Client: The target is a bacterial phosphotyrosine protein phosphatase I domain-containing protein, with this sequence: MKKYNKVIFVCNGNTCRSPMAATIFSSVKNDDKLLVASRGMVVLFDEPYNPKAVAVCAAHDMIMPNNPATQISADDFGNDTLVLTMSDAQKNKIYAEFDNAINVYTLAEYAGRPEDYEVMDPCGKGIDEYKKCFDGLYELVTGAVAKMN

The starting minibinder is: MTNEEKAEIIIDLVRDDPDLARDALGRIIRAARIPGGFSPEMIALMDDYLRIARERSPEAARMIDEVEANQ

Computed backbone of the complex, before any changes:
């Protein structure tokens, strides 16, 4: 079985879904040497992660790191790096834009769901939508951890 | 990255991937309106490169206006 030393979660802006996914992954992974990061497809500002995403993770005793939103780049791909997107459109765009893209899957397909299953975007919505997003990500991320073991 | 380069990213997105452009613009415009969201310095930067994008692209100007009206 292929072993990865880094996992990168990708959403559009890297302020909501992918930071929550990375935070959950860090909490539930079994390998302390496994590096975790998150990226955005388009990051116009190095803005902080969304406070509602931070708050929902904190309510589950999961501390989101204080990193700025970061755009995905060619340096993020490698044989030992797994890249998990929130949607099929993100995966397809990565392969179209980066000649060196490798090991890119949707989080859903990697966790055993249909490839076109899209993780709901809570951005611009209330705390209840962030809680629902967290719950869905928790299920998918725990499935991804199980597959990697 | 200069403000002109950032404005060209917006213009290219509006032309090539309008759904992603609306999403990205919505995030920053919404963040600028939330108390404690953007610093005054970040708001000034955002205003500057949105102004440049409007000047250089009527399509970007229309989308920025649309997004601002819907926030």
């Amino acid at each position: 079985m292929k072993k990865y030393n880094k996992v990168i979660f990708v959403c559009n802006g890297n302020t909501c879904r992918s930071p929550m996914a990375a935070t959950i992954f860090s909490s539930v992974k079994n390998d302390d040497k496994l590096l975790v990061a998150s990226r955005g497809m388009v990051v116009l500002f190095d803005e902080p992660y969304n406070p509602k995403a931070v708050a929902v993770c904190a309510a589950h005793d999961m501390i989101m790191p204080n990193n700025p939103a970061t755009q995905i780049s060619a340096d993020d791909f490698g044989n030992d790096t797994l890249v998990l997107t929130m949607s099929d459109a993100q995966k397809n765009k990565i392969y179209a834009e980066f000649d060196n893209a490798i090991n890119v899957y949707t989080l859903a397909e990697y966790a055993g769901r249909p490839e076109d299953y899209e993780v709901m975007d809570p951005c611009g919505k209330g705390i209840d939508e962030y809680k629902k997003c967290f719950d869905g990500l928790y299920e998918l991320v725990t499935g991804a951890v199980a597959k990697m073991n | 990255m200069t403000n002109e380069e950032k404005a060209e990213i917006i213009i290219d997105l509006v032309r090539d991937d309008p759904d992603l452009a609306r999403d990205a613009l919505g995030r920053i415009i919404r963040a600028a309106r939330i108390p404690g969201g953007f610093s005054p310095e970040m708001i000034a930067l955002m205003d500057d490169y949105l102004r440049i994008a409007r000047e250089r692209s009527p399509e970007a100007a229309r989308m920025i206006d649309e997004v601002e009206a819907n926030q």

Consultant: Every structure and binding outcome here comes from a computed prediction, not a measurement.

Client: With the starting binder as the template for the first round, is F38W harmful or helpful?

Consultant: Helpful, the prediction suggests. This binder loop position rests against the target's F45 and E47, and tryptophan keeps both partners. Its larger ring plausibly covers more of the same surface. W38 joins the template, the best design so far, on which each round builds.

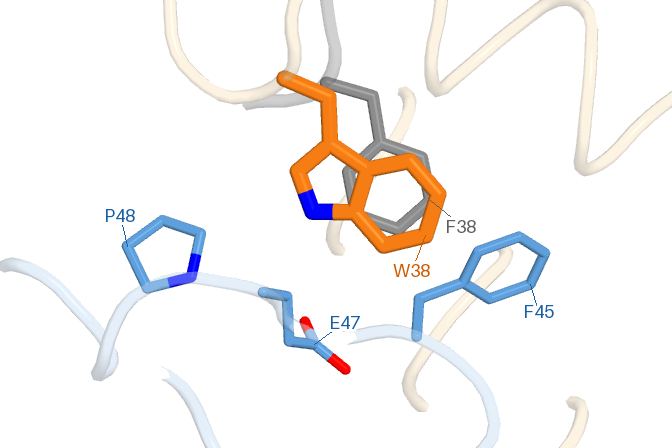
F38W beside the target's F45, E47 and P48, with the old side chain in grey, the new one in orange and target residues in blue. These views use one predicted model apiece and draw its polar contacts as dashes; the text follows the consensus of the predictions, so the two can differ.

Client: Does Y49F favour binding or disfavour it?

Consultant: Favours it, in the model. Tyrosine on the binder's third helix meets the target's F45, while phenylalanine reaches both L44 and F45. The binder's K6 and I9 also settle against this patch, though its D23 loses a hydrogen bond to the target's N12. A ring without a hydroxyl probably suits these greasy neighbours better. F49 is carried forward.

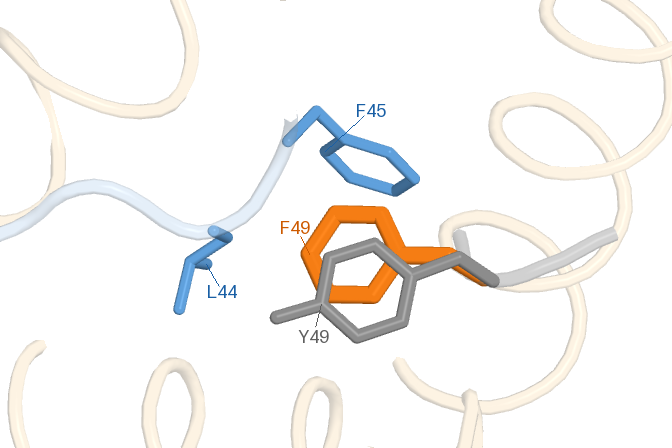
Y49F with the target's L44 and F45.

Client: Rate L13S together with L20V as a modification to binding.

Consultant: Harmful, most likely, going by the prediction. Both leucines, on the binder's first and second helices, lean on the target's V42. Serine 13 only grazes it, and valine 20 keeps the target's V42 and N12 but loses K93. Thinner hydrophobic cover may be the cost, though this round cannot divide it between the substitutions. Neither is kept.

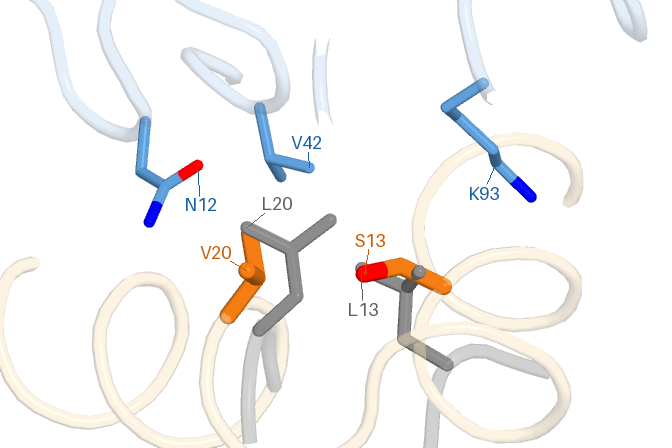
L13S and L20V near the target's N12, V42 and K93.

Client: Does L13S alone reduce the binder's affinity for the target?

Consultant: Yes, it reduces the predicted affinity. Leucine covers the target's V42, whereas the small, polar serine makes no lasting contact. The salt bridge from the binder's D17 to the target's K93 also disappears. This substitution is enough to do harm without L20V, so L13 stays.

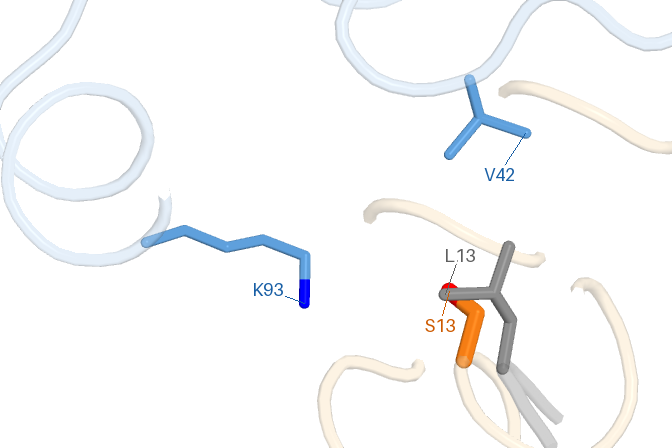
L13S with the target's V42 and K93.

Client: Suppose someone swapped in R27Y. Would that be an upgrade for binding?

Consultant: No, the model calls it more of a wash. Arginine on the binder's second helix lies against the target's G13 and C123, hydrogen-bonds to the V42 backbone and forms a salt bridge with E47. Tyrosine gives up both polar links but keeps G13 and C123, touches N12 and hydrogen-bonds to D121. The gains may offset the losses, and the template keeps R27.

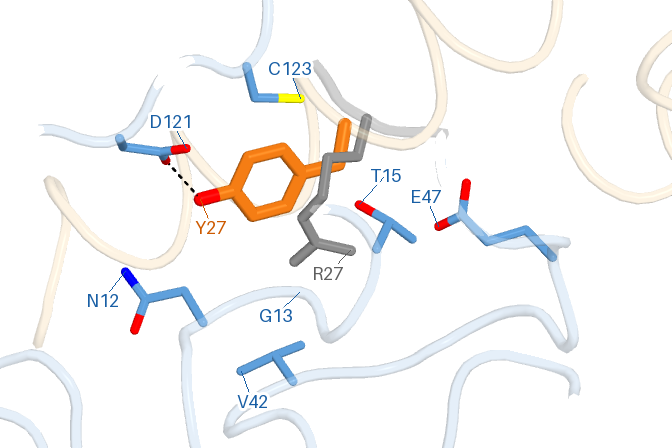
R27Y among the target's N12, G13, V42, E47, D121 and C123.

Client: Is R27N with M46I harmful or helpful?

Consultant: Neither, apparently, as modelled. The short asparagine loses arginine's hydrogen bond and salt bridge and only brushes the target. On the binder's third helix, isoleucine meets the target's F45 as methionine does. New contacts elsewhere, including the binder's W38 against the target's P48, might compensate. The template is unchanged.

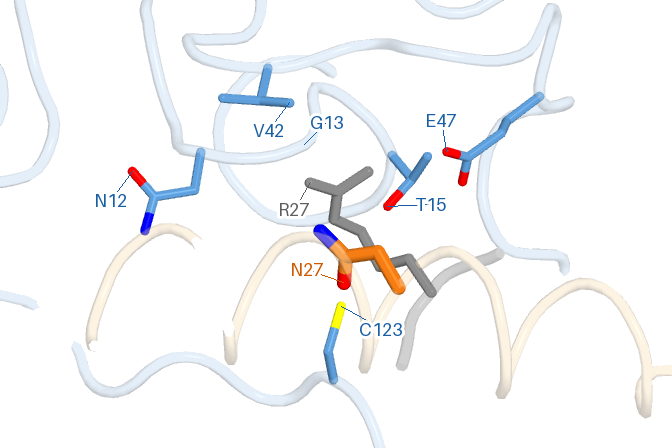
R27N near the target's G13, T15, V42, E47 and C123.

Client: Does I28H favour binding or disfavour it?

Consultant: Neither, it seems from the prediction. Isoleucine on the binder's second helix sits against the target's L44 and F45. Histidine retains both and adds hydrogen bonds to the L44 backbone and to E47. Those bonds may only repay the cost of taking a polar ring out of water. I28 remains.

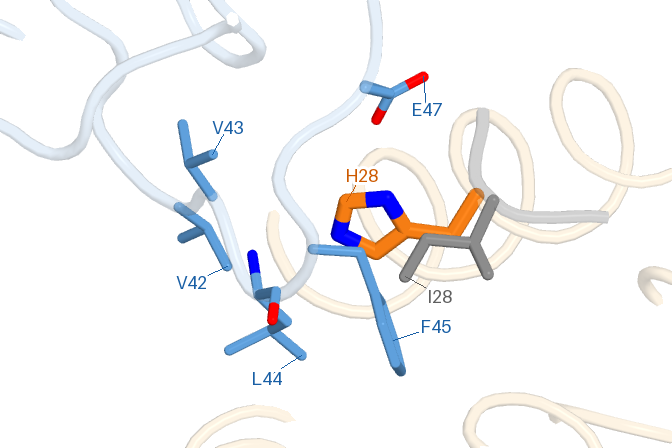
I28H beside the target's L44, F45 and E47.

Client: How would you rate M46D?

Consultant: Neutral, most likely, for predicted binding. The binder's methionine touches the target's F45, and so does the aspartate. Since even a charge is tolerated, I infer that this position lies at a partly exposed edge of the patch. The substitution is not adopted.

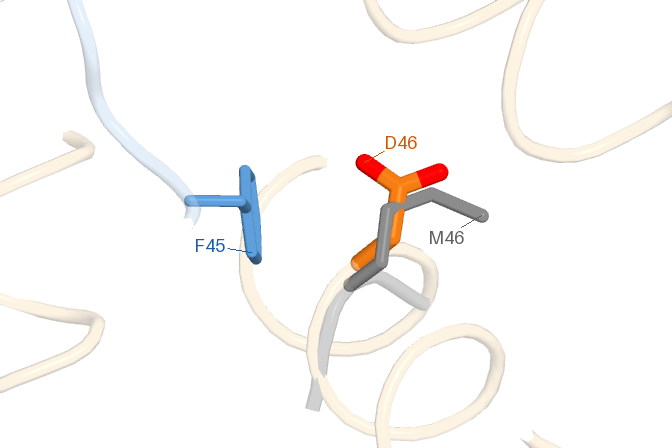
M46D next to the target's F45.

Client: Does combining M46V and E68L reduce affinity?

Consultant: No, it raises the predicted affinity. Valine keeps methionine's contact with the target's F45, and the binder's W38 gains a hydrogen bond to the backbone of the target's D46. Position 68, on the binder's fourth helix, has no persistent target contact as either residue. Subtler packing or an effect on the binder's fold could be responsible, but neither substitution can be credited alone. Both enter the template.

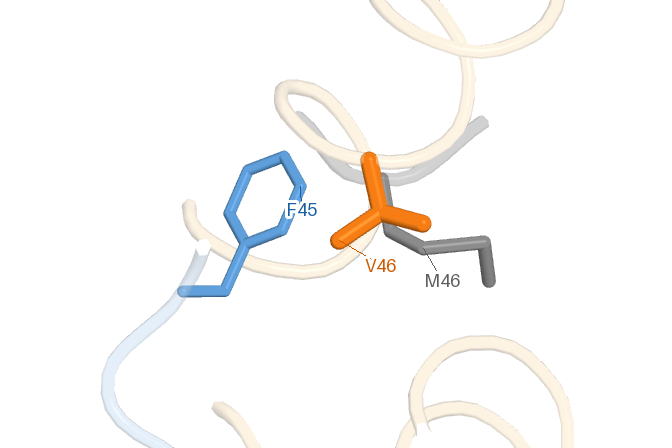
M46V against the target's F45.

Client: Suppose someone put tyrosine back with F49Y. Would that be an upgrade?

Consultant: No, a large predicted downgrade. Either ring contacts the target's L44 and F45, so the partners alone do not explain it. The hydroxyl may be buried without a good hydrogen bond, which would agree with the earlier gain from removing it. F49 stays.

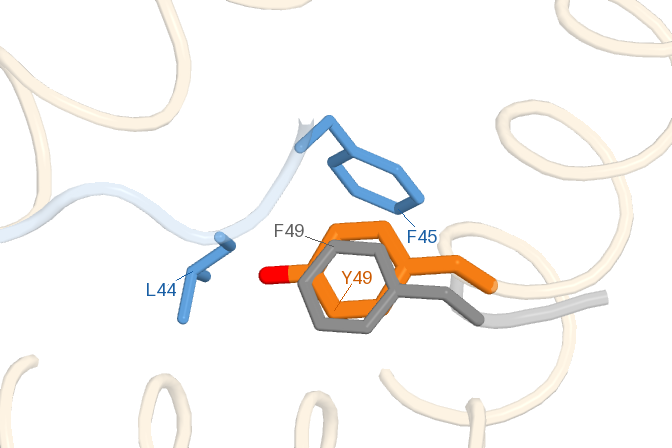
F49Y beside the target's L44 and F45.

Client: Is I28D harmful or helpful?

Consultant: Harmful, and strongly so in the model. Isoleucine touches the target's L44 and F45, but aspartate loses L44 and brings a negative charge near the target's E47. The binder's R27 also loses its salt bridge to E47. Histidine was tolerated here, so repulsion and lost packing are likelier causes than polarity itself. The template keeps I28.

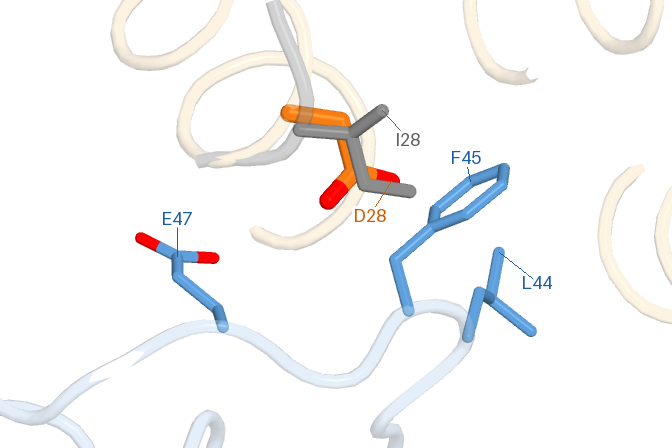
I28D near the target's L44, F45 and E47.

Client: Does D17E with V46A favour binding or disfavour it?

Consultant: Neither, the prediction suggests. In the loop after the binder's first helix, glutamate preserves aspartate's salt bridge to the target's K93. Alanine 46 makes only slight contact with the target's F45, where valine rests against it, again suggesting an undemanding position. The template keeps D17 and V46.

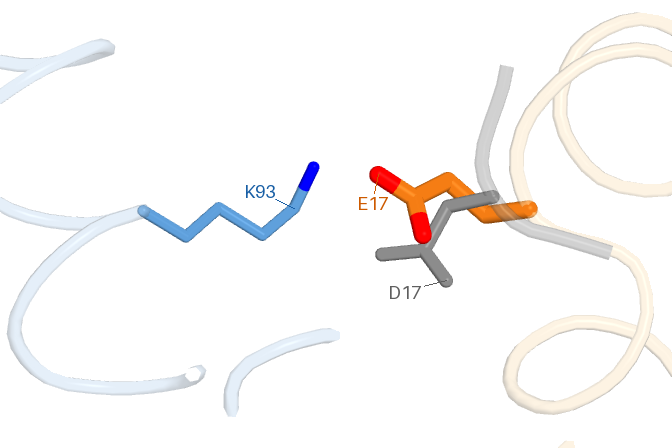
D17E with the target's K93.

Client: Rate F49A as a modification to binding.

Consultant: Harmful, most likely, though the predicted loss is smaller than with tyrosine. Alanine still meets the target's F45 but cannot reach L44 as phenylalanine does, and the binder's I28 loses L44 too. The position seems to need bulk that is also nonpolar. F49 is retained.

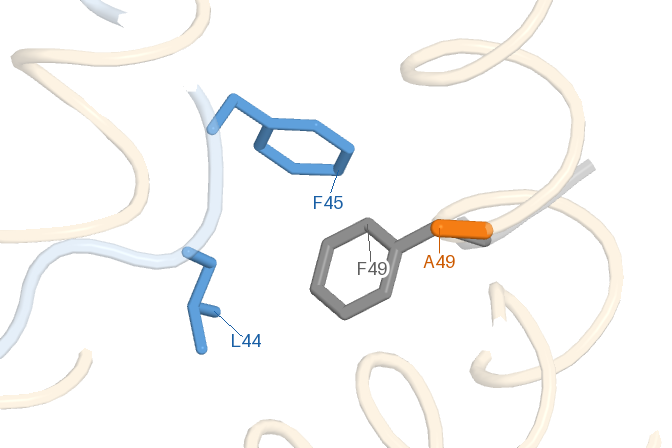
F49A with the target's L44 and F45.

Client: Does N3V reduce affinity?

Consultant: No, it leaves the predicted affinity about as is. Asparagine, near the start of the binder's first helix, only skims the target's F45, and valine makes no regular contact. There appears to be little to gain or lose here, and N3 stays.

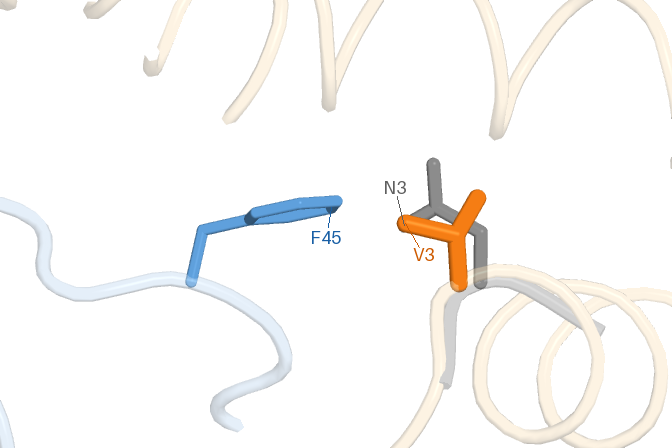
N3V near the target's F45.

Client: Suppose someone swapped in L20I. Would that improve binding?

Consultant: No, it is predicted to be a wash. The binder's leucine nestles against the target's N12, V42 and K93, while isoleucine only brushes N12 and V42. Such a small effect suggests that close packing here is not critical. The template keeps L20.

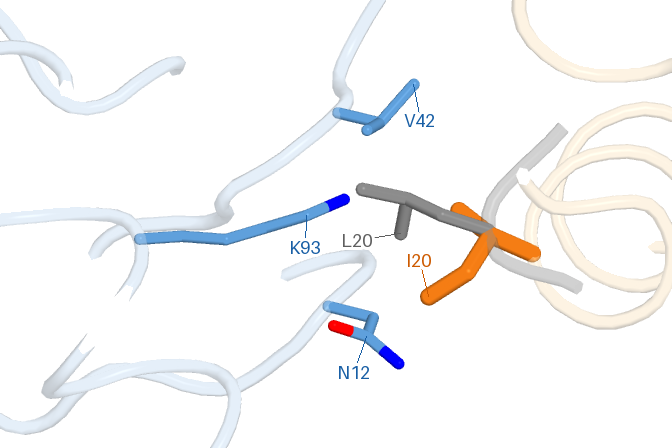
L20I among the target's N12, V42 and K93.

Client: Is D23E with R27Q harmful or helpful?

Consultant: Very harmful, according to the model. On the binder's second helix, glutamate 23 gains a hydrogen bond to the target's N12 but, like aspartate, sits near the negative D121. Glutamine 27 keeps the target's G13 and hydrogen-bonds to T15, but loses C123, the V42 backbone bond and the E47 salt bridge. Other replacements for arginine were tolerated on an earlier template, so its loss may not be the whole cause. A longer acid with no positive neighbour could be the trouble. Neither is kept.

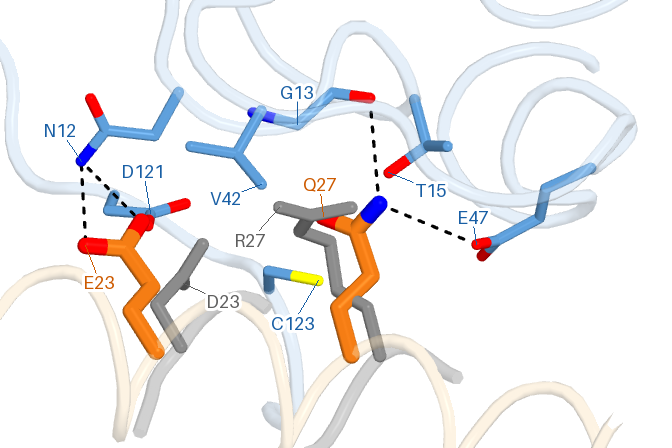
D23E and R27Q near the target's N12, G13, T15, V42, E47, D121 and C123.

Client: Does L13V with A24E favour binding or disfavour it?

Consultant: Disfavours it heavily, as modelled. Valine 13 retains little of leucine's contact with the target's V42. Alanine 24, on the binder's second helix, also touches V42; glutamate keeps that contact, reaches the target's L44 and hydrogen-bonds to its backbone. Crowding a charge into this hydrophobic area may outweigh the bond, although the shortened residue 13 could share the blame. The template is unchanged.

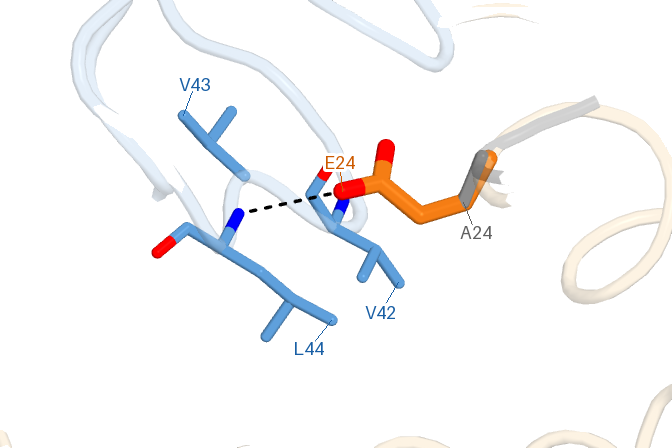
A24E beside the target's V42, V43 and L44.

Client: How do you rate D17E by itself?

Consultant: Neutral, most likely, on the prediction. Both acids form the salt bridge to the target's K93, so the binder's loop seems able to accommodate either length. D17 remains.

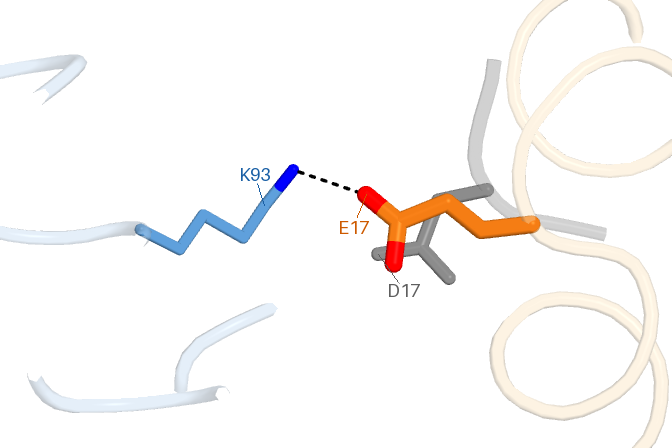
D17E facing the target's K93.

Client: Does D23N reduce affinity?

Consultant: No, the computed affinity stays about the same. Asparagine replaces the binder's negative charge near the target's D121 with a hydrogen bond to that residue. That sounds favourable, and the contacts do not explain the lack of gain. The template keeps D23.

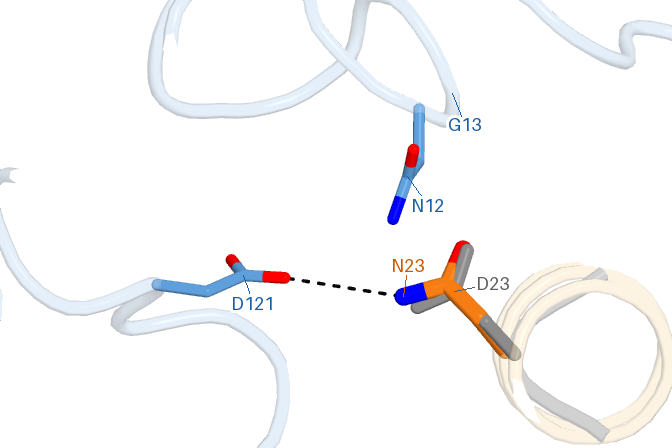
D23N near the target's N12, G13 and D121.

Client: Which design comes out best overall?

Consultant: The template carrying F38W, M46V, Y49F and E68L. It is predicted to bind far better than the starting design, with a confidently modelled interface. Its sequence is: MTNEEKAEIIIDLVRDDPDLARDALGRIIRAARIPGGWSPEMIALVDDFLRIARERSPEAARMIDEVLANQ

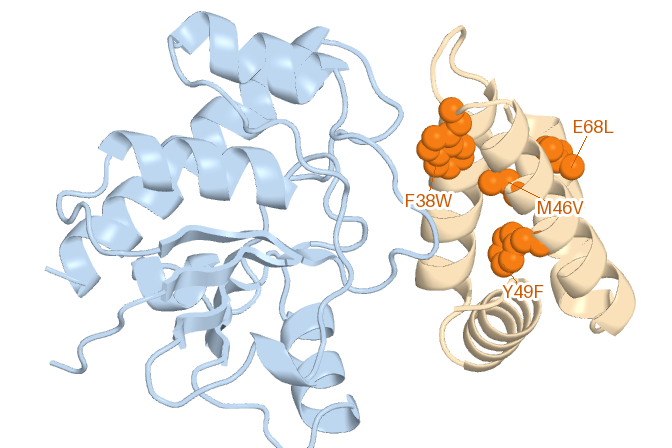
The final complex, with the target in pale blue, the binder in pale orange and the side chains that differ from the start as orange spheres.

Client: What does this target want from a binder?

Consultant: The predictions chiefly favour hydrophobic cover for the target's V42, L44 and F45. On the binder, that means phenylalanine at 49, tryptophan at 38 and leucine at 13. Position 28 takes isoleucine or histidine, both of which reach the target's L44 and F45. The binder's K6, I9, I10 and A24 complete the cover.

Around that patch, the models allow more freedom. Either acid at binder position 17 pairs with the target's K93, position 20 accepts leucine or isoleucine, and position 23 accepts aspartate or asparagine. Arginine at 27 links the target's V42 backbone and E47, though tyrosine did about as well. Position 46 is permissive, with valine favoured in combination with leucine at 68.

The predictions argue against tyrosine or alanine at binder position 49, serine at 13, and aspartate at 28, next to the target's E47. They also disfavour the pairs D23E with R27Q and L13V with A24E. Extra hydrogen bonds often bring no predicted gain here, so preserving the nonpolar fit around the target's V42, L44 and F45 comes first.